The target is the glutamine amidotransferase type-1 domain of GMP synthase [glutamine-hydrolyzing] from Aquifex aeolicus.

Target sequence: PILVVNFGSQYVQLIARRVRELGVYSEIVHWDTPVEEIKKKNPYGIIFSGGPASVYAEGAPLPDKRIYELGVPILGICYGLQVITHQLGGKVVRSEKQEYGRARLRIIKEDVIFEGIPKESDVWMSHADKVVELPEGFEVLAVSENSPYAVIANREKKIYGFQFHPEVTHTVFGKEMLANFIYGVCKAEKN

Starting minibinder sequence: LKMNAEQLDKFLDLVDEVLFMADEFAMAIKTGFLTDEQFEQFVKFLKEDVQDLIDFLYKVRREN

Structure prediction before any mutation:
């Protein structure tokens, strides 16, 4: 299956539905699910949902860091990208210009995540915080005017992050990006 | 009004899209920096999402 880790997003069901529409079983788990239980499910990949919290705030939902050691590909969406950044040694801060709405994504480095996707396309941003320092081993793959780290990846570990929401219709190629993660990175089989 | 499983899934998806857009509009307003252009964009998208939901409901009703 593809596991969707819920960090408090009311839109987590859209993520799960997009995965099922692509032909792969999905299951939503809580952010505090023990790593041992995640491992027992033998997932093809893990998707971190968005959420309303700030990773640097007291009490922010943060998963057990051992999740990054399972050898399972991970995609972080919005808050989920920020969780990955924060936990792996990068830095997230409050943005001077918060983004809520349509933004223009520009791909600056080729990757399997962008197969079949135009160099520029509209995406839907929804965030008050932004990444300002990448963790070791990560690189930027795409940018927008107000998000210099709109798509990031550690290609060796197969960990990706999107600052925008691929699960909503207003991210024009969101379904294609999810398909590229699920089939191109996770190597999932239809079921 | 009755819906099969496929119709129900589509209905719920359209509802979620409307709720998402309304939430985003509220958040954009709360920033205090919403431009006139951004305001019109949100209004346009919200209208489109609501209209899609309405159109679907009438399609289902006609087909029952």
């Amino acid at each position: 299956p593809i596991l969707v880790v819920n960090f408090g997003s009311q839109y987590v069901q859209l993520i799960a539905r997009r995965v099922r529409e692509l032909g792969v079983y999905s299951e939503i788990v809580h952010w505090d699910t023990p790593v041992e239980e995640i491992k027992k499910k033998n997932p093809y990949g893990i998707i971190f949902s968005g959420g309303p919290a700030s990773v640097y705030a007291e009490g922010a939902p943060l998963p057990d860091k051992r999740i990054y050691e399972l050898g399972v590909p991970i995609l972080g969406i919005c808050y989920g990208l920020q969780v990955i950044t924060h936990q792996l040694g990068g830095k997230v801060v409050r943005s001077e210009k918060q983004e809520y709405g349509r933004a223009r994504l520009r791909i600056i480095k080729e990757d399997v995540i962008f197969e079949g996707i135009p160099k520029e396309s509209d995406v839907w941003m929804s965030h008050a915080d932004k990444v300002v320092e990448l963790p070791e081993g990560f690189e930027v793959l795409a940018v927008s005017e107000n998000s210099p780290y709109a798509v990031i990846a550690n290609r060796e570990k197969k960990i990706y992050g999107f600052q925008f929401h691929p699960e909503v219709t207003h991210t024009v190629f969101g379904k294609e990006m999810l398909a590229n993660f699920i089939y191109g990175v996770c190597k999932a089989e239809k079921n | 009004l009755k819906m099969n499983a496929e119709q129900l899934d589509k209905f719920l998806d359209l509802v979620d899209e409307v709720l998402f857009m309304a939430d985003e509009f509220a958040m954009a307003i709360k920033t205090g920096f919403l431009t006139d252009e951004q305001f019109e964009q949100f209004v346009k998208f919200l209208k489109e999402d609501v209209q899609d939901l309405i159109d679907f409901l009438y399609k289902v009703r006609r087909e029952n």

All structures and binding outcomes described here are computed predictions, not measurements.

## Design 1: L19D

Here the binder carries L19D, and it is predicted to bind less well than the template, meaning the best design so far (for now, the starting sequence). Leu19, on the binder's first helix, only grazes target Tyr11, and Asp19 does the same. Elsewhere, binder Asp16 gains a salt bridge to target Arg17, and binder Gln41 a hydrogen bond to the backbone of target Arg102. These contacts do not explain the decline. Leu19 stays.

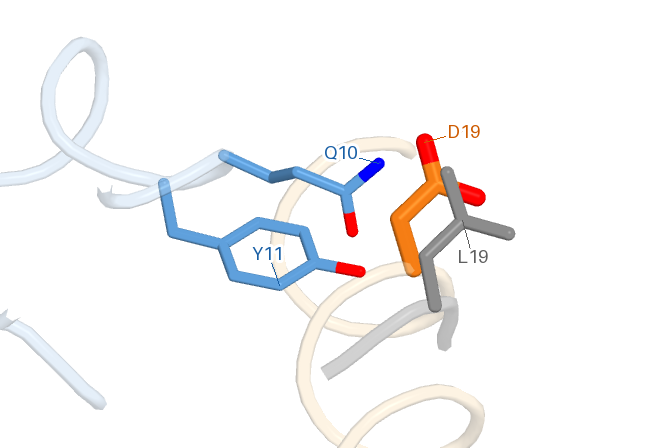
L19D beside target Gln10 and Tyr11, with the old side chain in gray, the new one in orange and target residues in blue. Each close-up shows one of several predicted models, with close polar atoms joined by dashes; the text goes by what most predictions agree on, which may be fewer bonds.

## Design 2: D16W, D23S, D49Y

For predicted binding, the combination of D16W, D23S and D49Y is highly detrimental. In the template, Asp16 rests against target Leu14, while Asp23 and Asp49 hydrogen-bond to target Tyr11 and His170, respectively. The variant cannot be placed reliably on the target, so its contacts are unknown. Serine may be too short, or the aromatic rings too bulky, but the mutations cannot be judged separately. None is kept.

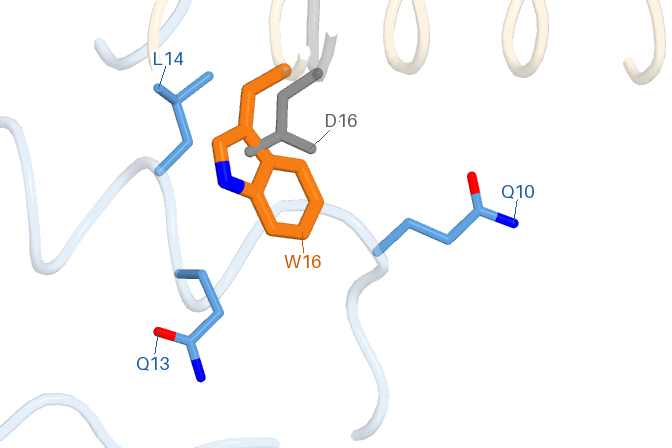
D16W with target Gln10, Gln13 and Leu14.

## Design 3: D23I, M27L, F45H

Carrying D23I, M27L and F45H, the binder is expected to interact far more weakly than the template does. Before mutation, Asp23 hydrogen-bonds to target Tyr11, Met27 lies against target Tyr100, and Phe45, on the second helix, meets target Arg102, Trp124 and His170. No trustworthy pose emerges afterward. Isoleucine has no side-chain group for hydrogen bonding, and histidine offers less nonpolar surface than phenylalanine, so several losses may add up. The template stands.

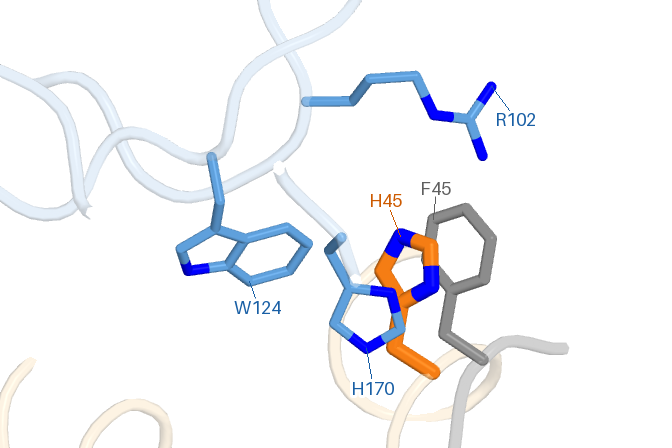
F45H with target Arg102, Trp124 and His170.

## Design 4: K10R

Grafting K10R onto the template leaves its predicted grip on the target about the same. Lys10, on the first helix, just brushes target Arg17, and Arg10 makes no lasting contact. The salt bridge from binder Asp9 to target Arg17 disappears without evident cost. Exchanging positive side chains at this peripheral position seems to matter little, and Lys10 is retained.

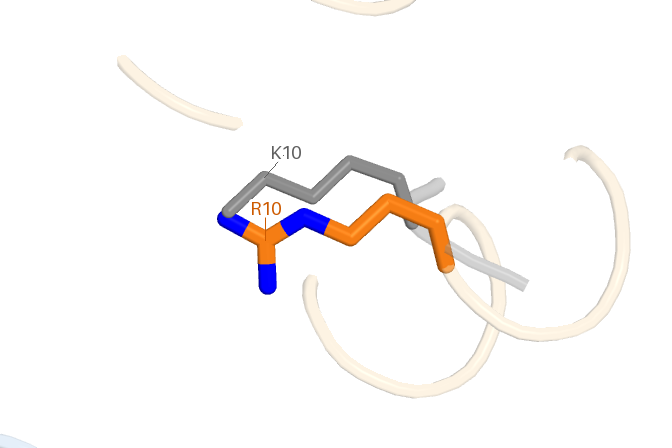
K10R, with no target residue near enough to be drawn.

## Design 5: F20Y

This design carries F20Y and is predicted to underperform the template. Phe20 sits midway along the first helix, nestled against target Tyr11, Trp124 and Val168. With Tyr20, the binder's placement becomes uncertain. Tyrosine adds only a hydroxyl, which suggests that this largely nonpolar site lacks either room or a hydrogen-bond partner for it. Phe20 stays.

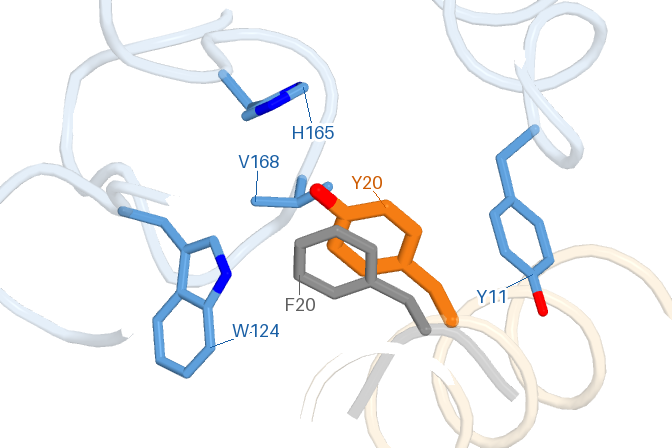
F20Y among target Tyr11, Trp124, His165 and Val168.

## Design 6: E24Q

For modelled binding, E24Q is essentially neutral. Glu24, on the first helix, hydrogen-bonds to target Trp124 and Ser126 and leans on the tryptophan. Gln24 preserves all of this, and binder Asp16 picks up a salt bridge to target Arg17. Glutamine has nearly the shape of glutamate, so size and hydrogen bonding probably matter more here than charge. The template keeps Glu24.

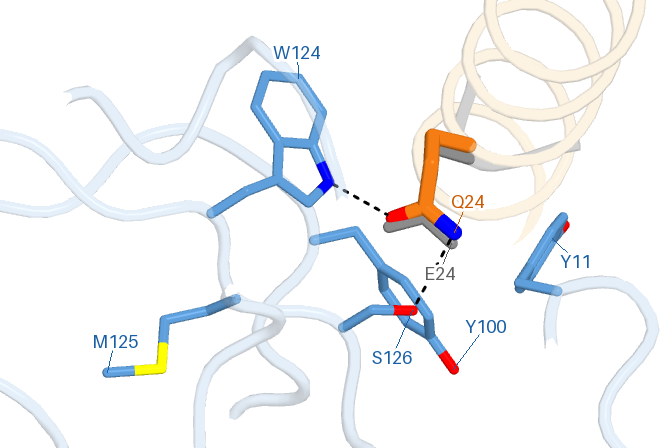
E24Q with target Tyr11, Tyr100, Trp124, Met125 and Ser126.

## Design 7: K10Q, E24L, A28V

With K10Q, E24L and A28V, the computed interaction is far weaker than the template's. Lys10 and Ala28 originally make only glancing contact with target Arg17 and Tyr100, respectively, and the variant has no dependable pose. Leucine cannot reproduce the hydrogen bonds of binder Glu24, which makes E24L a plausible cause, although the branched valine could also fit poorly in the helix. All three are dropped.

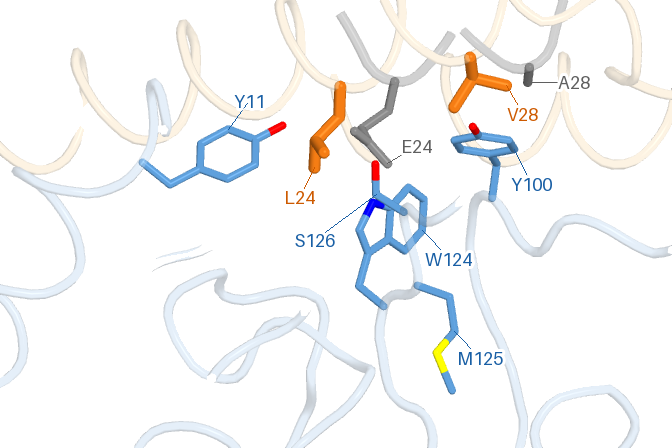
E24L and A28V with target Tyr11, Tyr100, Trp124, Met125 and Ser126.

## Design 8: T31S

Introducing T31S leaves the predicted hold on the target roughly unchanged. Thr31, near the end of the first helix, rests on target Tyr100. Ser31 keeps that contact and also meets target Gln98, while binder Asp16 forms a salt bridge with target Arg17. The threonine's methyl group appears dispensable, but removing it brings no clear benefit, so Thr31 remains.

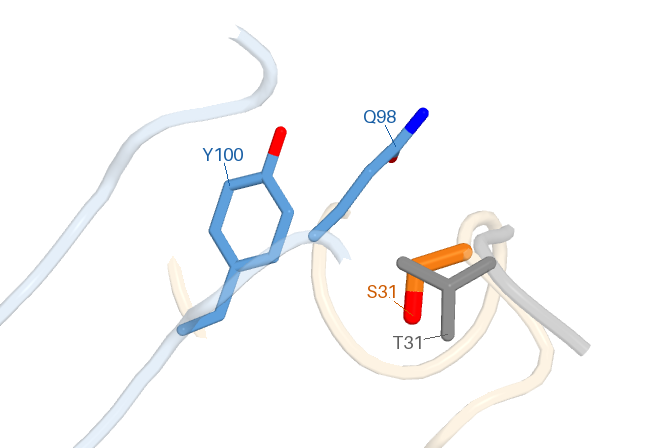
T31S beside target Gln98 and Tyr100.

## Design 9: Q41E

Here the binder carries Q41E and is predicted to outperform the template. Gln41, on the second helix, scarcely reaches target Arg102, whereas Glu41 lies against it and forms a salt bridge. Elsewhere, binder Asp49 settles against target His170, and Asp16 gains a salt bridge to target Arg17 as Asp9 loses one. Since the mutation adds charge with little change in shape, attraction to Arg102 is the likely source of the gain. This design becomes the template.

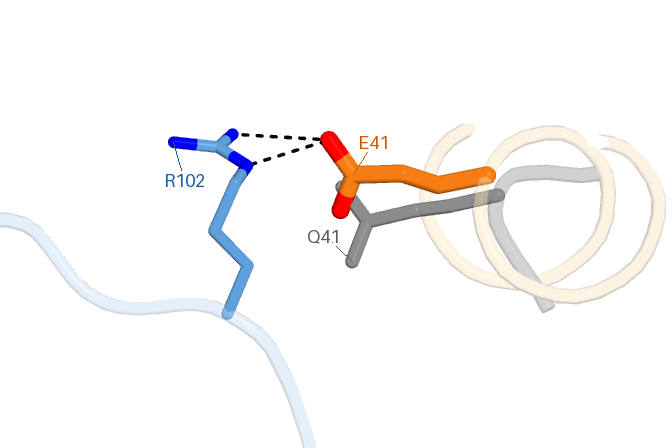
Q41E beside target Arg102.

## Design 10: E17R, F42Q, F45V

Together, E17R, F42Q and F45V are strongly detrimental to predicted binding. In the template, Glu17 forms a salt bridge with target Arg18, contacts Val168 and Thr169, and hydrogen-bonds to the Thr169 backbone. Binder Phe42 and Phe45 both press on target Trp124. The variant yields no reliable complex. Charge reversal near Arg18 and the removal of aromatic packing could each be responsible, and the mutations are discarded.

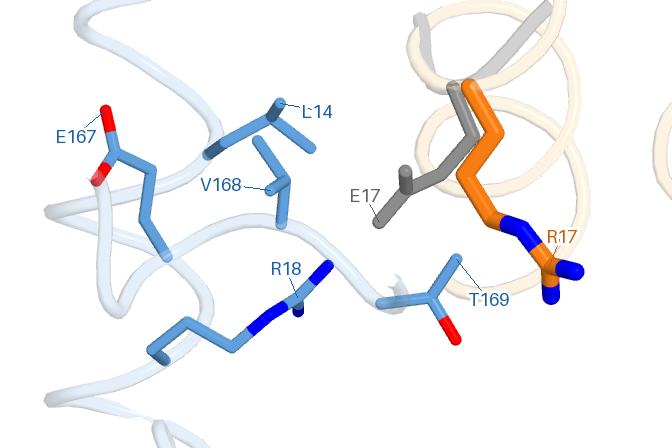
E17R, with the variant laid onto the template's pose, near target Leu14, Arg18, Glu167, Val168 and Thr169.

## Design 11: M21W

Carrying M21W, the binder forms a far weaker predicted interaction than the template. Met21, on the first helix, fits against target Trp124 and His170, while the tryptophan variant cannot be positioned with confidence. Methionine is slender and flexible, so a rigid double ring probably overfills the space it occupies. Met21 stays.

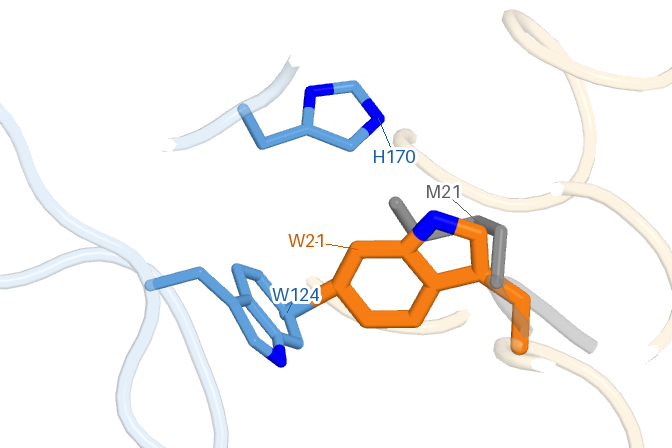
M21W with target Trp124 and His170.

## Design 12: A28G

Grafting A28G onto the template greatly loosens its modelled grip. Ala28 only skims target Tyr100, and Gly28 has no stable contact. The effects spread further: binder Thr31, Glu41 and Asp49 lose their packing against target Tyr100, Arg102 and His170, respectively. Glycine makes helices more flexible, so the alanine may help hold the binder in shape despite its small direct role. It is retained.

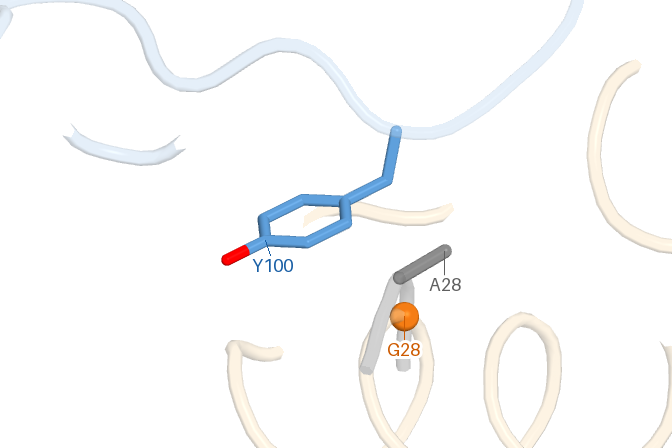
A28G beside target Tyr100.

## Design 13: F20I, E24Y, F42M

This design combines F20I, E24Y and F42M, and its predicted binding falls far below the template's. Ile20 touches target Tyr11 and Leu14, giving up the phenylalanine's contacts with Trp124 and Val168. Tyr24 packs broadly and hydrogen-bonds to target His165, but the bonds to Trp124 and Ser126 are gone. Met42 meets target Tyr100 in place of Trp124.

Binder Leu19 and Asp23 also lose contacts with target Tyr11, and binder Lys44 approaches the like-charged target Arg102. The new contacts apparently cannot offset these disruptions, and the template stands.

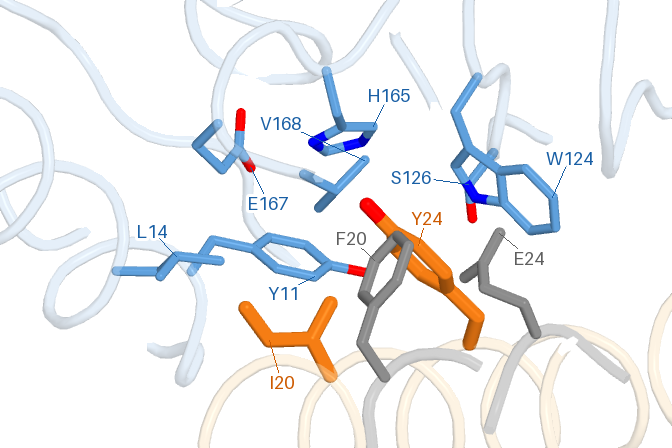
E24Y and F20I with target Tyr11, Leu14, Trp124, Ser126, His165, Glu167 and Val168.

## Design 14: L19R, D23Y, E24Q

For computed binding, the set L19R, D23Y and E24Q is detrimental. In the current template, Leu19 and Asp23 both lie against target Tyr11 and hydrogen-bond to it, Leu19 through its backbone. Arg19 bonds instead to the backbone of target Gln10, and Tyr23 hardly reaches either target residue. Binder Glu17 and Asp49 lose some packing too. Gln24 keeps its contacts and is neutral alone in design 6, so the loosening around Tyr11 is the likelier cause. Nothing is carried forward.

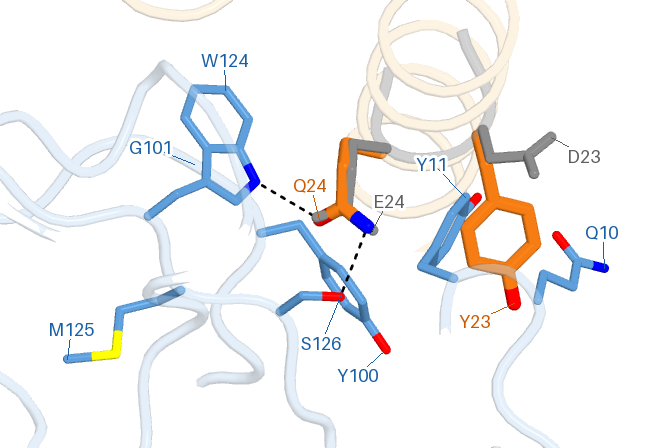
E24Q and D23Y with nearby target residues including Gln10, Tyr11, Trp124 and Ser126.

## Design 15: F42H

With F42H, the binder is expected to interact more strongly than the template does. Phe42, on the second helix, rests against target Trp124. His42 keeps that contact and adds a hydrogen bond to the backbone of target Tyr100. Meanwhile, binder Asp9 regains its salt bridge to target Arg17, and Asp23 loses its packing on target Tyr11. Histidine probably suits the site because it combines a flat ring with polar nitrogens. This design, with Q41E and F42H, is the new template.

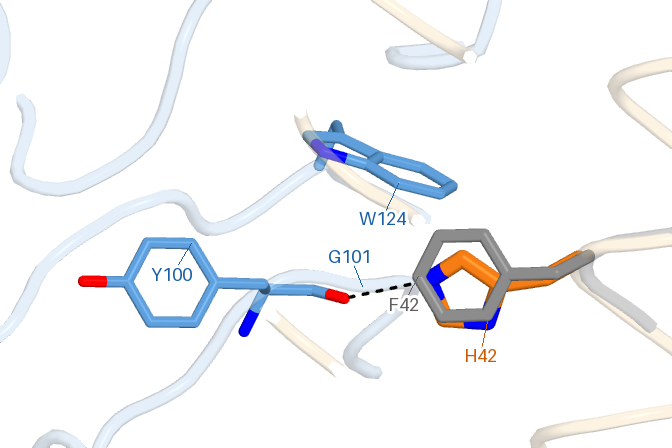
F42H with target Tyr100, Gly101 and Trp124.

## Design 16: E24F

Adding E24F sharply weakens the template's predicted grip. Phe24 contacts target Trp124, Ser126 and His165, but cannot make the glutamate's hydrogen bonds. Binder Ala28 and Phe33 gain packing, while Asp9, Glu17 and Leu19 lose interactions with target Arg20, Leu14 and Tyr11, respectively. Alongside the glutamine, leucine and tyrosine variants, this suggests that position 24 needs a polar side chain of about glutamate's size. Glu24 stays.

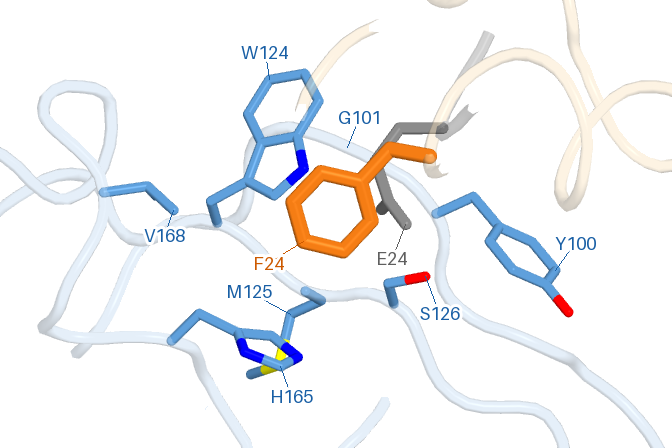
E24F with nearby target residues including Tyr100, Trp124, Ser126 and His165.

## Design 17: D9W, L19G, F33Y

Here the binder carries D9W, L19G and F33Y, and it is predicted to bind better than the template. Early in the first helix, Trp9 trades the aspartate's salt bridges with target Arg17 and Arg20 for packing against those residues and Glu21. A broad aromatic face can lie favorably along such long side chains. Gly19 loses the leucine's packing on target Tyr11 but keeps the backbone hydrogen bond.

In the binder's loop, Phe33 only grazes target Glu96, whereas Tyr33 lies against target Lys97 and hydrogen-bonds to the Gln98 backbone. Binder Glu24 also gains packing on target Ser126. No single mutation can be credited, and all three pass into the template.

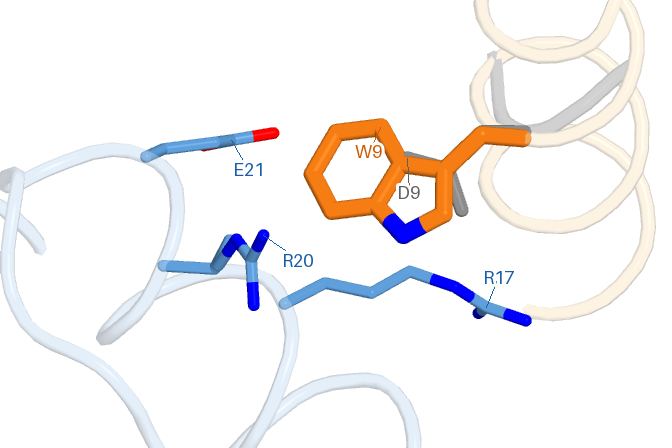
D9W with target Arg17, Arg20 and Glu21.

## Design 18: W9E, L12D, E17Q

For predicted binding, W9E, L12D and E17Q together are about neutral. Glu9 replaces the tryptophan's broad packing with a contact on target Arg17 and a salt bridge to Arg20. Asp12, like Leu12, merely brushes target Arg17. Binder Gln17 still touches target Leu14 and hydrogen-bonds to Thr169, but no longer packs against Val168 or Thr169. Binder Phe20 and Glu24 also lose some packing. Gains and losses may cancel, and the template is unchanged.

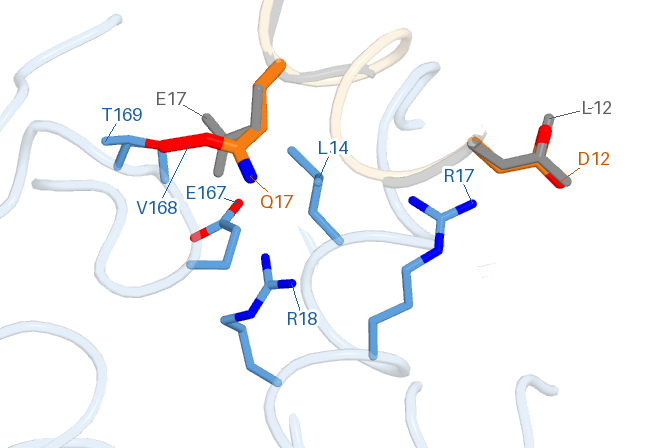
E17Q and L12D with target Leu14, Arg17, Arg18, Glu167, Val168 and Thr169.

## The best design and what the target wants

Design 17 ranks highest, with predicted binding far better than that of the starting sequence. It carries D9W, L19G, F33Y, Q41E and F42H.

Its sequence: LKMNAEQLWKFLDLVDEVGFMADEFAMAIKTGYLTDEQFEEHVKFLKEDVQDLIDFLYKVRREN

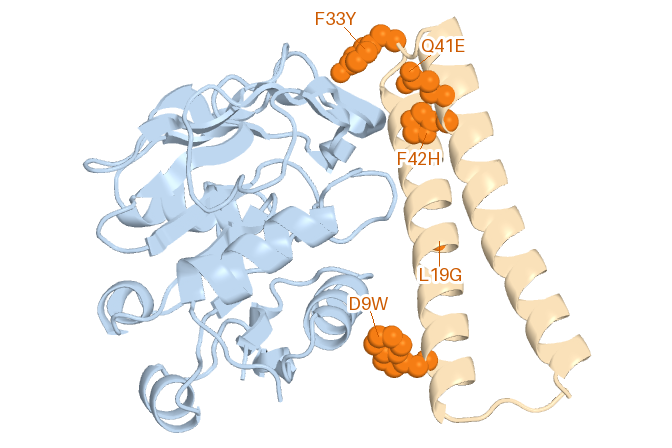
The whole final complex, with the target in pale blue, the binder in pale orange and side chains that differ from the start as orange spheres.

The predictions favor a binder that fits closely around target Trp124. On the first helix, that means phenylalanine at 20, a flexible methionine at 21, and glutamate or glutamine at 24 to hydrogen-bond with target Trp124 and Ser126. On the second helix, they favor histidine at 42, which also reaches the target Tyr100 backbone, and glutamate at 41 opposite target Arg102. Binder Phe45 and Asp49 cover target His170, though both are varied only in combinations.

Around this core, the best model keeps binder Asp23 and the backbone at 19 and 20 bonded to target Tyr11, Met27 and Thr31 against target Tyr100, and Tyr33 along target Lys97 and Gln98. Acidic binder residues at 13 and 16 face the target's arginine-rich helix, where position 9 appears to accept either tryptophan or glutamate, depending on the accompanying mutations.

The predictions argue against a hydroxyl on the ring at 20, tryptophan at 21, aromatic or nonpolar side chains at 24, glycine at 28 and aspartate at 19. Less directly, the combined mutations caution against placing a positive charge at 17 or replacing Asp23 or Phe45.